# Tuning an antibody Fv against a DUF4397 domain-containing protein

The target, a DUF4397 domain-containing protein from Pseudomonadota: MTQLSVSKCDNELYVIAIPVSPNGGTAAVEVLHISSGYNDPVNYSINLGSVLVPGGTYSITMMGINWGGPAAFAVNLNGTPYTFSDGSGKLGLVWNQSVNVTVNR

The starting antibody Fv: VH: QVQLVQSGAEVKKPGASVKVSCKASGYTFIRHPIHWVRQAPGQGLEWMGRISPLINFAKYAPRLQDRVTMTRDTSTSTVYMELSSLRSEDTAVYYCAREVRNKETGDIGMKYWGQGTTVTVSS VL: DVVMTQSPLSLPVTLGQPASISCKSSQSLVLSKGNTLLNWFQQRPGQSPRRLIYKVSKRSSGVPDRFSGSGSGTDFTLKISRVEAEDVGVYYCMQDLQSPYTFGQGTRLEIK

Backbone model:
Amino acid sequence: MTQLSVSKCDNELYVIAIPVSPNGGTAAVEVLHISSGYNDPVNYSINLGSVLVPGGTYSITMMGINWGGPAAFAVNLNGTPYTFSDGSGKLGLVWNQSVNVTVNR
Amino acid sequence: QVQLVQSGAEVKKPGASVKVSCKASGYTFIRHPIHWVRQAPGQGLEWMGRISPLINFAKYAPRLQDRVTMTRDTSTSTVYMELSSLRSEDTAVYYCAREVRNKETGDIGMKYWGQGTTVTVSS
Amino acid sequence: DVVMTQSPLSLPVTLGQPASISCKSSQSLVLSKGNTLLNWFQQRPGQSPRRLIYKVSKRSSGVPDRFSGSGSGTDFTLKISRVEAEDVGVYYCMQDLQSPYTFGQGTRLEIK
């Protein structure tokens, strides 16, 4: 079981999985796309095995988009936290981080 | 004023492709995803997919993903929906719709709609 | 896929009377507290859809206050407190929590 959960999303998060092993196929998969308003807490989880091929290895790219004001994102991927925050007010794509994950059988 | 202006009506034969355009104005084009929704005569609404111009990535309804392609041209603020291998059941009005982005009110849904493009698929 | 089920599918109403439309989802539409992703659209004859309600109960700008939405989790209701002639059309609920986004079958509102 390979879980991805989101606890902060200010404002918009894409999580895209790109196969890096033959076991995972050849197509990029949008694992999730969520948006949240100002300071809204988020509690969303997905089992990666439900949308990706178990046993496959993927590059999981987390793209955070800011609509204005501070940005904040918190993702837990298979027990490992990935976070981003930026108080500068920079708009658009402010967080773009990739990590390889093998989806459990 | 946010406006979405779609290309004109099309008549196609089965097996052909159609490419419908949706020209956006009145806002910052790349910051707002655009959806495509279709409606067969006398039927309800069917979501076809969404493209984010910012990250240049599209998500398609699984029923259509083998036949639909959504693209964008940032220089003209236009998105395109192309549907291939047309069948008579693809006869519909095709709408583009823009997501709103308002962090103060929390409004994030499909608020602005194009006028629709009628596509007729007949022998 | 999340299945959205509306009732009734046909709703004849006398002018000036209230109307109520039900929408049920096959799964919870809750993203977080205060963020339930259920929308209502109106489509007048010959027109594009127009969004009435987002996040269950929040009225889009320009929508008259005779339209209200309510509900939780999987059960939702659109109410029109006093039906006017311009309200004739088809009403759709839609969820945008989970791809593919899905609409209800539509409720056709007609004046008796």

The site spans strands and loops of the target. It offers acidic side chains (Glu12, Glu30, Asp40), aromatic rings (Tyr14, His33, Tyr44, Trp67) and other nonpolar groups (Ile16, Val42, Met63, Ile65, Leu91).

Binder residues are marked heavy or light, and unmarked residues belong to the target. Numbering runs sequentially along each chain rather than following an antibody scheme. Every structure and outcome here is computed, and nothing is measured in a lab. Each variant is built on and compared with the baseline, the best design so far.

## Variant 1

Heavy Arg50 forms a salt bridge with Glu30 and a hydrogen bond with His33, while heavy Ile55 rests against Tyr14 and Met63. Would heavy Arg50→His with heavy Ile55→Ser be expected to raise or lower binding?

Lower it, most likely, and by a lot. No reliable bound structure emerges, so there are no new contacts to examine. Giving up a positive charge and a nonpolar contact together is a plausible cause.

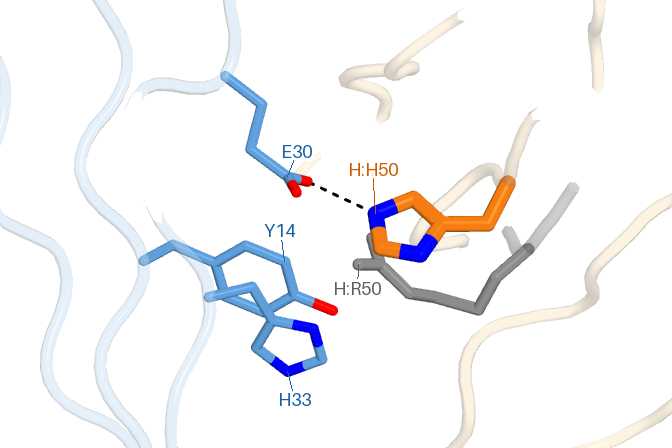
Heavy Arg50→His beside Tyr14, Glu30 and His33, with the old side chain gray, the new one orange and target residues blue. In every panel, a dashed line is a polar contact in that particular model; the discussion ignores those that don't recur across predictions.

## Variant 2

Heavy Ser52 grazes Tyr14, and light Asn35 hydrogen-bonds to Asp40. With heavy Ser52→Leu and light Asn35→Leu, would the binder lose its grip?

Yes, its predicted grip loosens sharply. Heavy Leu52 lies against Tyr14, but heavy Ile55 loses that ring. Light Leu35 only brushes Pro41. One leucine may crowd out an existing contact, while the other has no side-chain donor for Asp40.

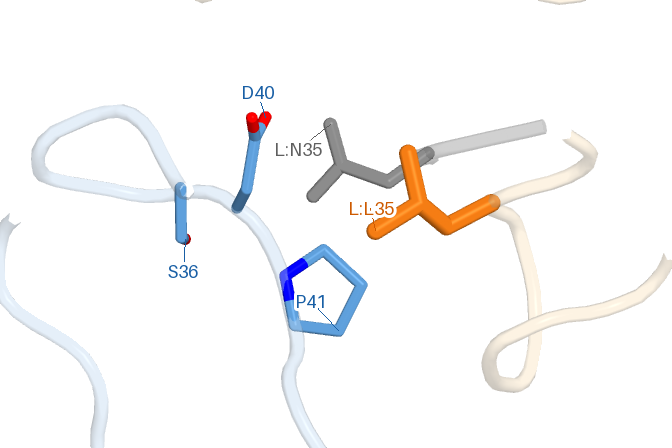
Light Asn35→Leu near Ser36, Asp40 and Pro41.

## Variant 3

Neither heavy Glu104 nor light Gly34 touches the target consistently. Does combining heavy Glu104→Tyr and light Gly34→Arg make a stronger binder?

Yes, it is predicted to be stronger, and both substitutions enter the baseline. Light Arg34 lies against Asp40 and makes backbone-mediated hydrogen bonds with it and Asn39. Light Ser32 switches its hydrogen bond from Pro41 to Asp40, while heavy Tyr104 finds no steady partner. The contacts point toward the arginine, though both changes make the binder more positive, which may suit this acidic site.

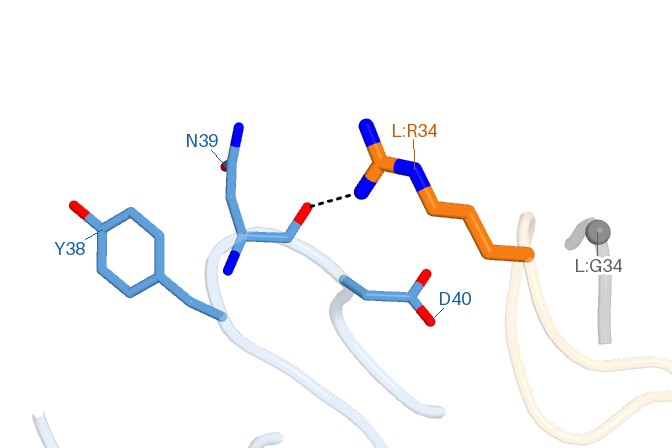
Light Gly34→Arg beside Tyr38, Asn39 and Asp40.

## Variant 4

Light Ser32 hydrogen-bonds to Asp40 and touches Val42, and light Arg34 holds Asn39 and Asp40. Does a variant with light Ser32→Asp and light Arg34→Ile bind more tightly than the baseline?

No, less tightly in the prediction. Both new residues contact Pro41, and the isoleucine also meets Asp40, but neither keeps the old hydrogen bonds. Adding an acid and removing a base probably sits poorly with Asp40.

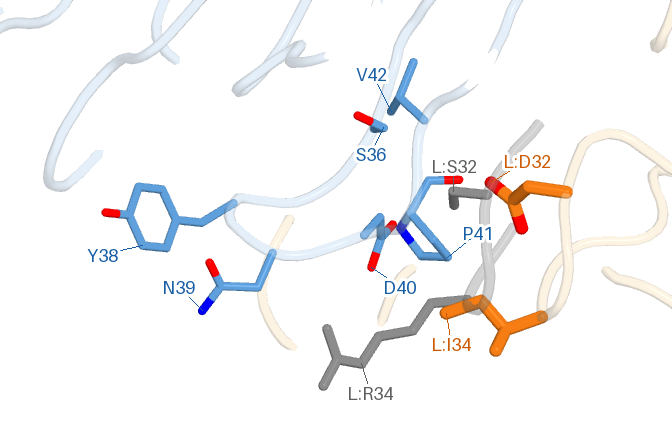
Light Arg34→Ile and light Ser32→Asp along the target loop containing Asn39, Asp40, Pro41 and Val42.

## Variant 5

Heavy Pro33 skims Glu12 and Tyr14. Heavy Arg101 forms a salt bridge with Glu12 and leans on Trp67. Do heavy Pro33→Asp and heavy Arg101→Leu enhance affinity?

No, computed affinity is diminished. Heavy Leu101 contacts Ser35 and Trp67 but cannot form the bridge. Heavy Asp33 hydrogen-bonds to Tyr14 yet sits close to Glu12. That glutamate thus loses a positive partner and gains a negative neighbor, which likely outweighs the new contacts.

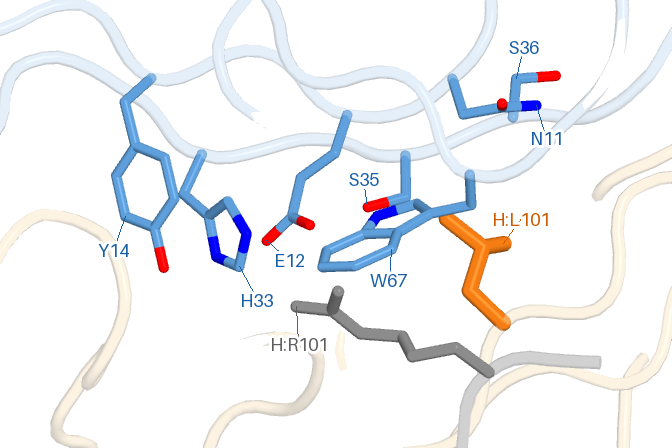
Heavy Arg101→Leu among target residues including Glu12, Ser35 and Trp67.

## Variant 6

Heavy Pro33 still only skims Glu12 and Tyr14, and heavy Pro53 and light Ser99 have no steady target contact. What outcome is expected from heavy Pro33→Asn, heavy Pro53→Ile and light Ser99→Ala?

Binding is likely improved, and all three are carried forward. Heavy Asn33 hydrogen-bonds to Glu12 and Tyr14, and heavy Ser52 gains a bond to Tyr14. The other two new residues make no lasting contact. A neutral amide plausibly suits Glu12 better than an acid does, although its contribution is not isolated.

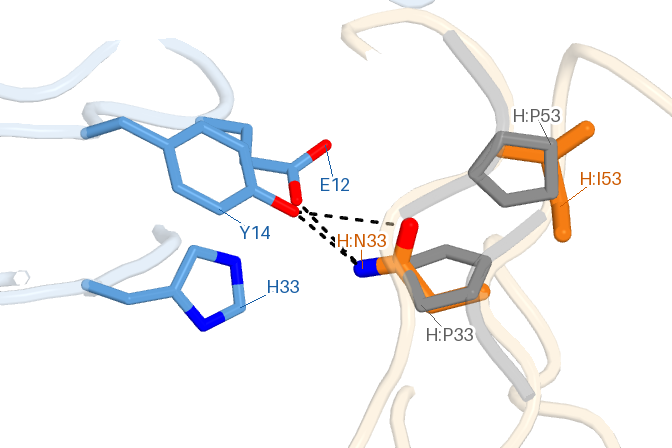
Heavy Pro33→Asn and heavy Pro53→Ile with Glu12, Tyr14 and His33.

## Variant 7

Heavy Ile108 rests on Trp67, and light Ser32 engages Asp40 and Val42. Should heavy Ile108→Phe with light Ser32→Asp raise or lower binding?

The pair is expected to lower it. Heavy Phe108 keeps Trp67 and spreads over Ser35, Ser36 and Gly37. Light Asp32, however, trades its partners for Pro41, and light Leu31 loses both Val42 and a backbone hydrogen bond with Asn43. Disturbing this light-chain loop may cost more than the ring adds.

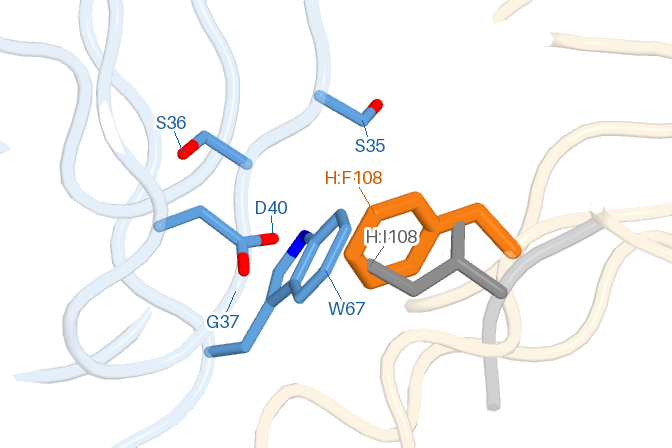
Heavy Ile108→Phe near Ser35, Ser36, Gly37 and Trp67.

## Variant 8

Heavy Arg31 now just brushes Leu91, while heavy Arg101 engages Glu12 and Trp67. Would heavy Arg31→Tyr and heavy Arg101→Lys loosen the binder's grip?

No, the modelled grip stays about the same, and the baseline stands. Heavy Lys101 keeps both the salt bridge and the tryptophan contact, and heavy Tyr31 only grazes Leu91 and Gly92. Lysine apparently supplies the charge and reach that arginine does.

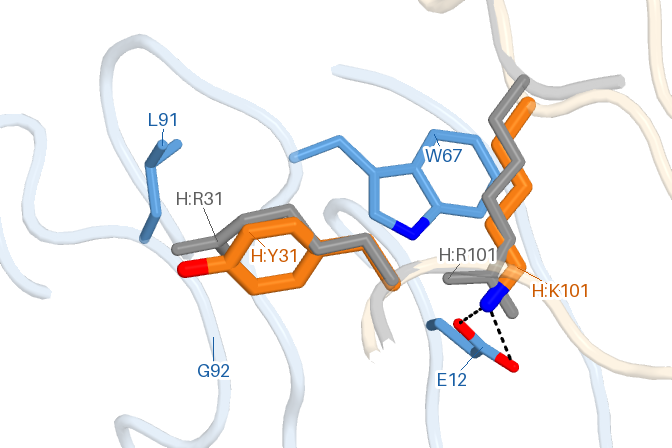
Heavy Arg101→Lys and heavy Arg31→Tyr with Glu12, Trp67, Leu91 and Gly92.

## Variant 9

Heavy Ser52 hydrogen-bonds to Tyr14, heavy Ile108 touches Trp67, and light Ser32 bonds to Asp40. Is a variant with heavy Ser52→Arg, heavy Ile108→Leu and light Ser32→Phe a stronger binder?

No, it is predicted to be far weaker, and it cannot be placed on the target with confidence. Replacing two small interface serines with bulky residues may prevent a close fit, but no contacts are available to confirm this.

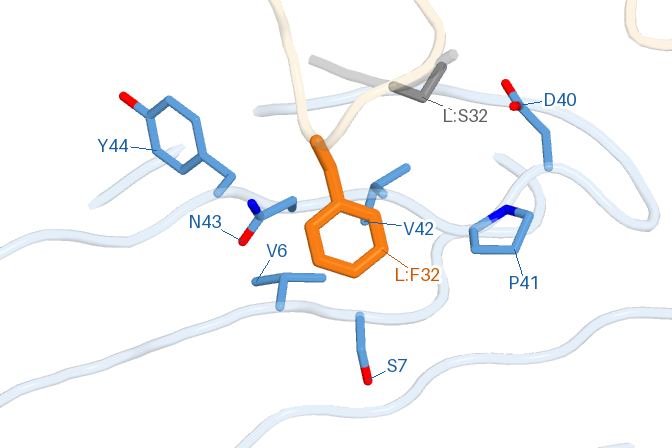
Light Ser32→Phe near Asp40, Pro41, Val42 and Asn43, with the variant laid onto the baseline's pose.

## Variant 10

Light Ser32 contacts Asp40 and Val42, and light Leu97 lies against Tyr44. Do light Ser32→Arg and light Leu97→Val give tighter binding than the baseline?

No, computed binding is less tight. Light Arg32 scarcely reaches Asn43, the shorter light Val97 loses Tyr44, and light Leu31 lets go of Ile34, Val42 and Asn43. The arginine forms no bridge with Asp40, so fit may matter more than charge here.

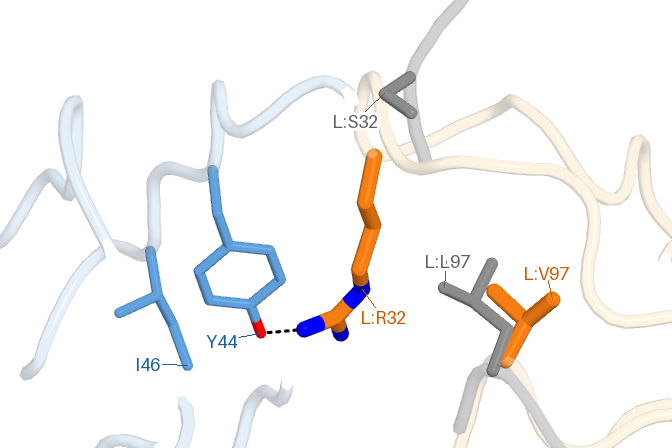
Light Ser32→Arg and light Leu97→Val with Tyr44 and Ile46, with the baseline laid onto the variant's pose.

## Variant 11

Heavy Glu99 sits close to Glu12, and heavy Arg101 bridges to Glu12 while touching Trp67. Does heavy Glu99→Asp with heavy Arg101→Lys show enhanced affinity?

Yes, predicted affinity is enhanced, and this becomes the baseline. Heavy Lys101 preserves both contacts, while the shorter heavy Asp99 has no steady contact with the target. Relief of charge repulsion is the likely reason, especially since the lysine brings no evident gain in variant 8.

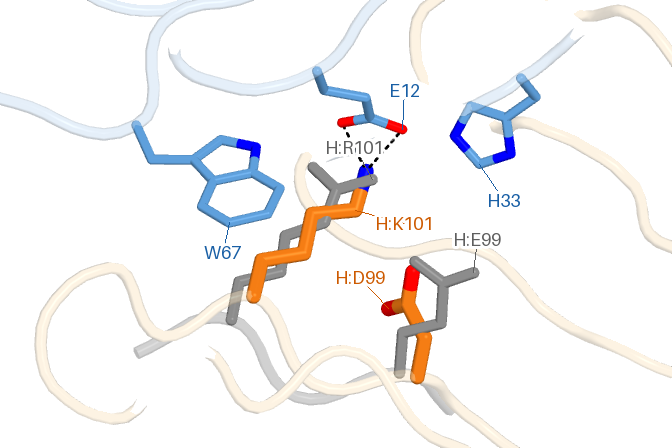
Heavy Arg101→Lys and heavy Glu99→Asp near Glu12, His33 and Trp67.

## Variant 12

Heavy Leu54 sits on Ile65 and Gly92, and heavy Lys59 lies against Glu30. What is the expected outcome of heavy Leu54→Tyr with heavy Lys59→His?

Binding is likely comparable, so neither is kept. Heavy Tyr54 retains the old contacts and adds Leu93, including a hydrogen bond to its backbone. Heavy His59 still meets Glu30. Both positions seem tolerant, and the extra contacts bring no clear benefit.

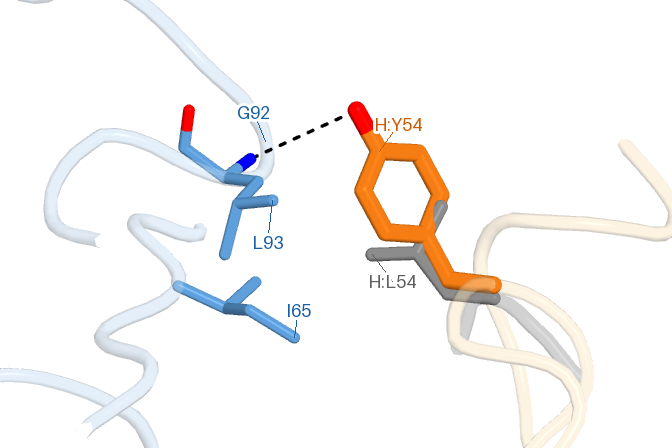
Heavy Leu54→Tyr beside Ile65, Gly92 and Leu93.

## Variant 13

Heavy Ile108 contacts Trp67, and light Tyr101 grazes His33. Would heavy Ile108→Leu with light Tyr101→Met raise or lower binding?

Neither: predicted binding is about unchanged, and the baseline stays. Heavy Leu108 keeps Trp67 and adds Glu12, His33 and Ser35, while light Met101 has no steady partner. This tolerance of leucine suggests that the serine replacements are the trouble in variant 9.

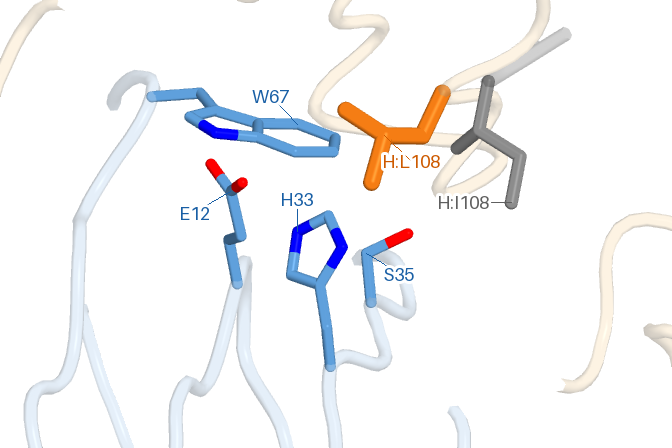
Heavy Ile108→Leu with Glu12, His33, Ser35 and Trp67.

## Variant 14

Heavy Asn33 hydrogen-bonds to Tyr14, heavy Leu54 covers Ile65 and Gly92, and light Tyr101 skims His33. Would heavy Asn33→Tyr, heavy Leu54→Lys and light Tyr101→Trp cost the binder grip?

Yes, the modelled grip loosens greatly. Heavy Tyr33 presses against and hydrogen-bonds to Glu12, Tyr14 and His33, but heavy Lys54 and light Trp101 make no steady contact. Losing the nonpolar contact at Ile65 may be responsible, or the tyrosine may be too bulky despite its bonds.

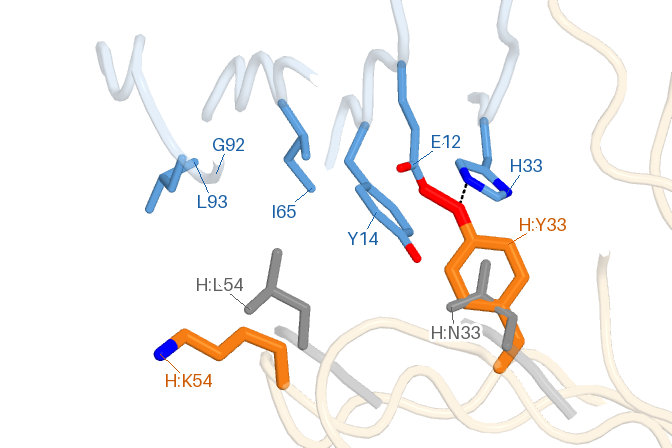
Heavy Asn33→Tyr and heavy Leu54→Lys with Glu12, Tyr14, His33, Ile65 and Gly92.

## Variant 15

In this baseline heavy Arg31 rests on Leu91, and heavy Ile53 has no steady target contact. Does heavy Arg31→Asp with the reversion heavy Ile53→Pro make a stronger binder?

No, it is predicted to bind about as well, and the baseline is retained. Neither new residue holds the target, and heavy Ser52 loses Tyr14. These contacts appear dispensable, and heavy Ile53 looks an unlikely source of the gain in variant 6.

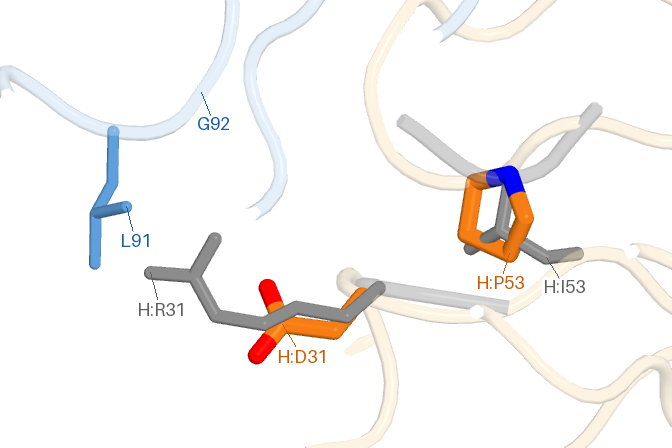
Heavy Arg31→Asp and heavy Ile53→Pro with Leu91 and Gly92.

## Variant 16

Heavy Lys101 pairs with Glu12 and touches Trp67, while light Ser32 engages Asp40 and Val42. Does a variant with heavy Lys101→Met and light Ser32→Tyr bind more tightly?

No, it is expected to bind less tightly. Heavy Met101 keeps only Trp67. Light Tyr32 lies against Pro41 and Asn43, while its loop neighbors lose hydrogen bonds to Asn39 and Asn43. A new salt bridge from light Lys55 to Asp40 apparently fails to offset these losses.

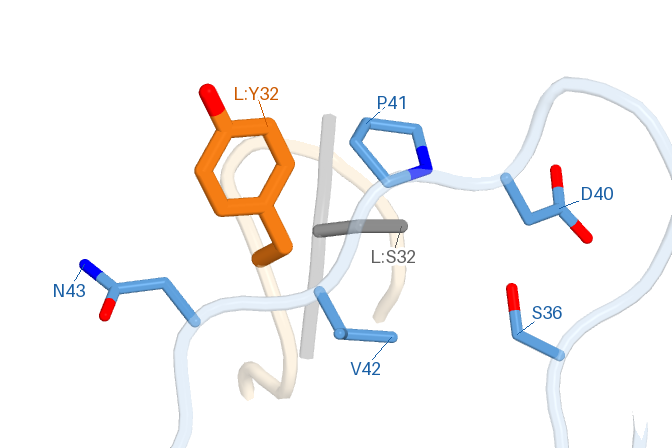
Light Ser32→Tyr beside Asp40, Pro41, Val42 and Asn43.

## Variant 17

Heavy Arg50 holds Glu30 and His33. Light Leu31 nestles among Ile34, Val42 and Tyr44, and its backbone bonds to that of Asn43. Is affinity enhanced by heavy Arg50→Met with light Leu31→Val?

No, modelled affinity is diminished. Heavy Met50 still touches His33 but loses the hydrogen bond and the Glu30 salt bridge. Light Val31 has no steady contact, probably because it is too short. Either loss could explain the result.

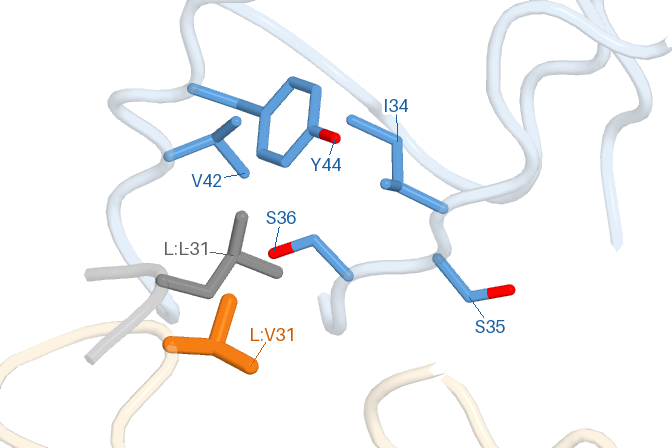
Light Leu31→Val near Ile34, Val42 and Tyr44.

## Variant 18

Heavy Asn33 hydrogen-bonds to Tyr14, and heavy Lys59 touches Glu30. How are heavy Asn33→Ser and heavy Lys59→Asn expected to affect binding?

It is likely comparable, and the baseline is unchanged. Heavy Ser33 only brushes Tyr14, and heavy Ser52 loses its bond to that residue, while heavy Asn59 adds one to Glu30. The changes may cancel, or these bonds may each matter little.

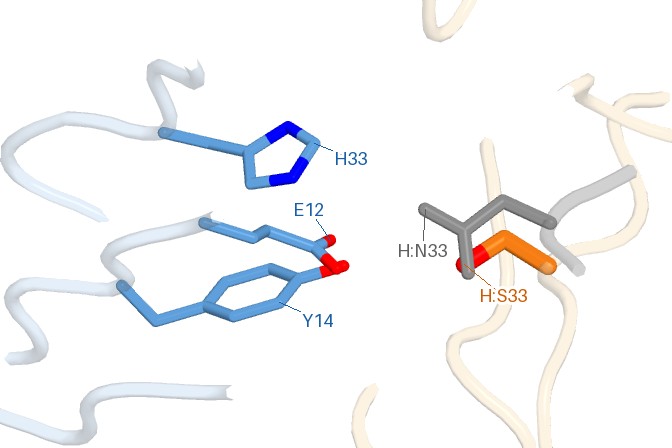
Heavy Asn33→Ser beside Glu12, Tyr14 and His33.

## The best design

Variant 11 is the best overall and is predicted to bind far better than the starting Fv, with a confidently modelled interface. Its heavy chain carries Pro33→Asn, Pro53→Ile, Glu99→Asp, Arg101→Lys and Glu104→Tyr. Its light chain carries Gly34→Arg and Ser99→Ala.

Its sequence: VH: QVQLVQSGAEVKKPGASVKVSCKASGYTFIRHNIHWVRQAPGQGLEWMGRISILINFAKYAPRLQDRVTMTRDTSTSTVYMELSSLRSEDTAVYYCARDVKNKYTGDIGMKYWGQGTTVTVSS VL: DVVMTQSPLSLPVTLGQPASISCKSSQSLVLSKRNTLLNWFQQRPGQSPRRLIYKVSKRSSGVPDRFSGSGSGTDFTLKISRVEAEDVGVYYCMQDLQAPYTFGQGTRLEIK

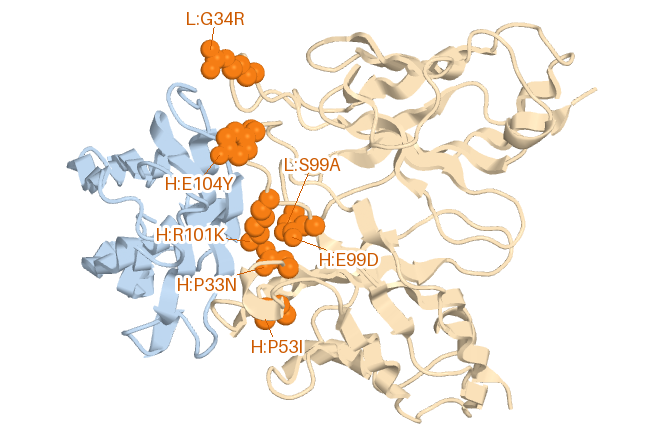
The whole final complex, with the target pale blue, the binder pale orange and side chains that differ from the start as orange spheres.

## What this target wants

Because every variant combines substitutions, the preferences at single positions are inferences.

On the target's strands, the predictions favor positive partners for the acids: arginine at heavy 50 for Glu30, and lysine or arginine at heavy 101 for Glu12. Near Glu12 they also favor the shorter aspartate at heavy 99 and a small, neutral polar residue, asparagine or serine, at heavy 33.

Around these charges they favor nonpolar contact: leucine or tyrosine at heavy 54 against Ile65, and isoleucine or leucine at heavy 108 against Trp67. The best design also retains heavy Ile55 on Tyr14 and Met63, and heavy Phe57 on Ile16 and Ala28.

Along the target stretch from Asn39 to Tyr44, they favor light Leu31 and light Leu97 for packing, with light Ser32, light Arg34 and light Asn35 supplying hydrogen bonds. Every variant that replaces light Ser32 has weaker predicted binding.

The predictions argue against removing either salt bridge, bringing acids close to Glu12 or Asp40, shortening those light-chain leucines, or putting bulky residues at heavy 52 or light 32. Added contacts alone are a poor guide, since several variants gain them without any gain in predicted binding.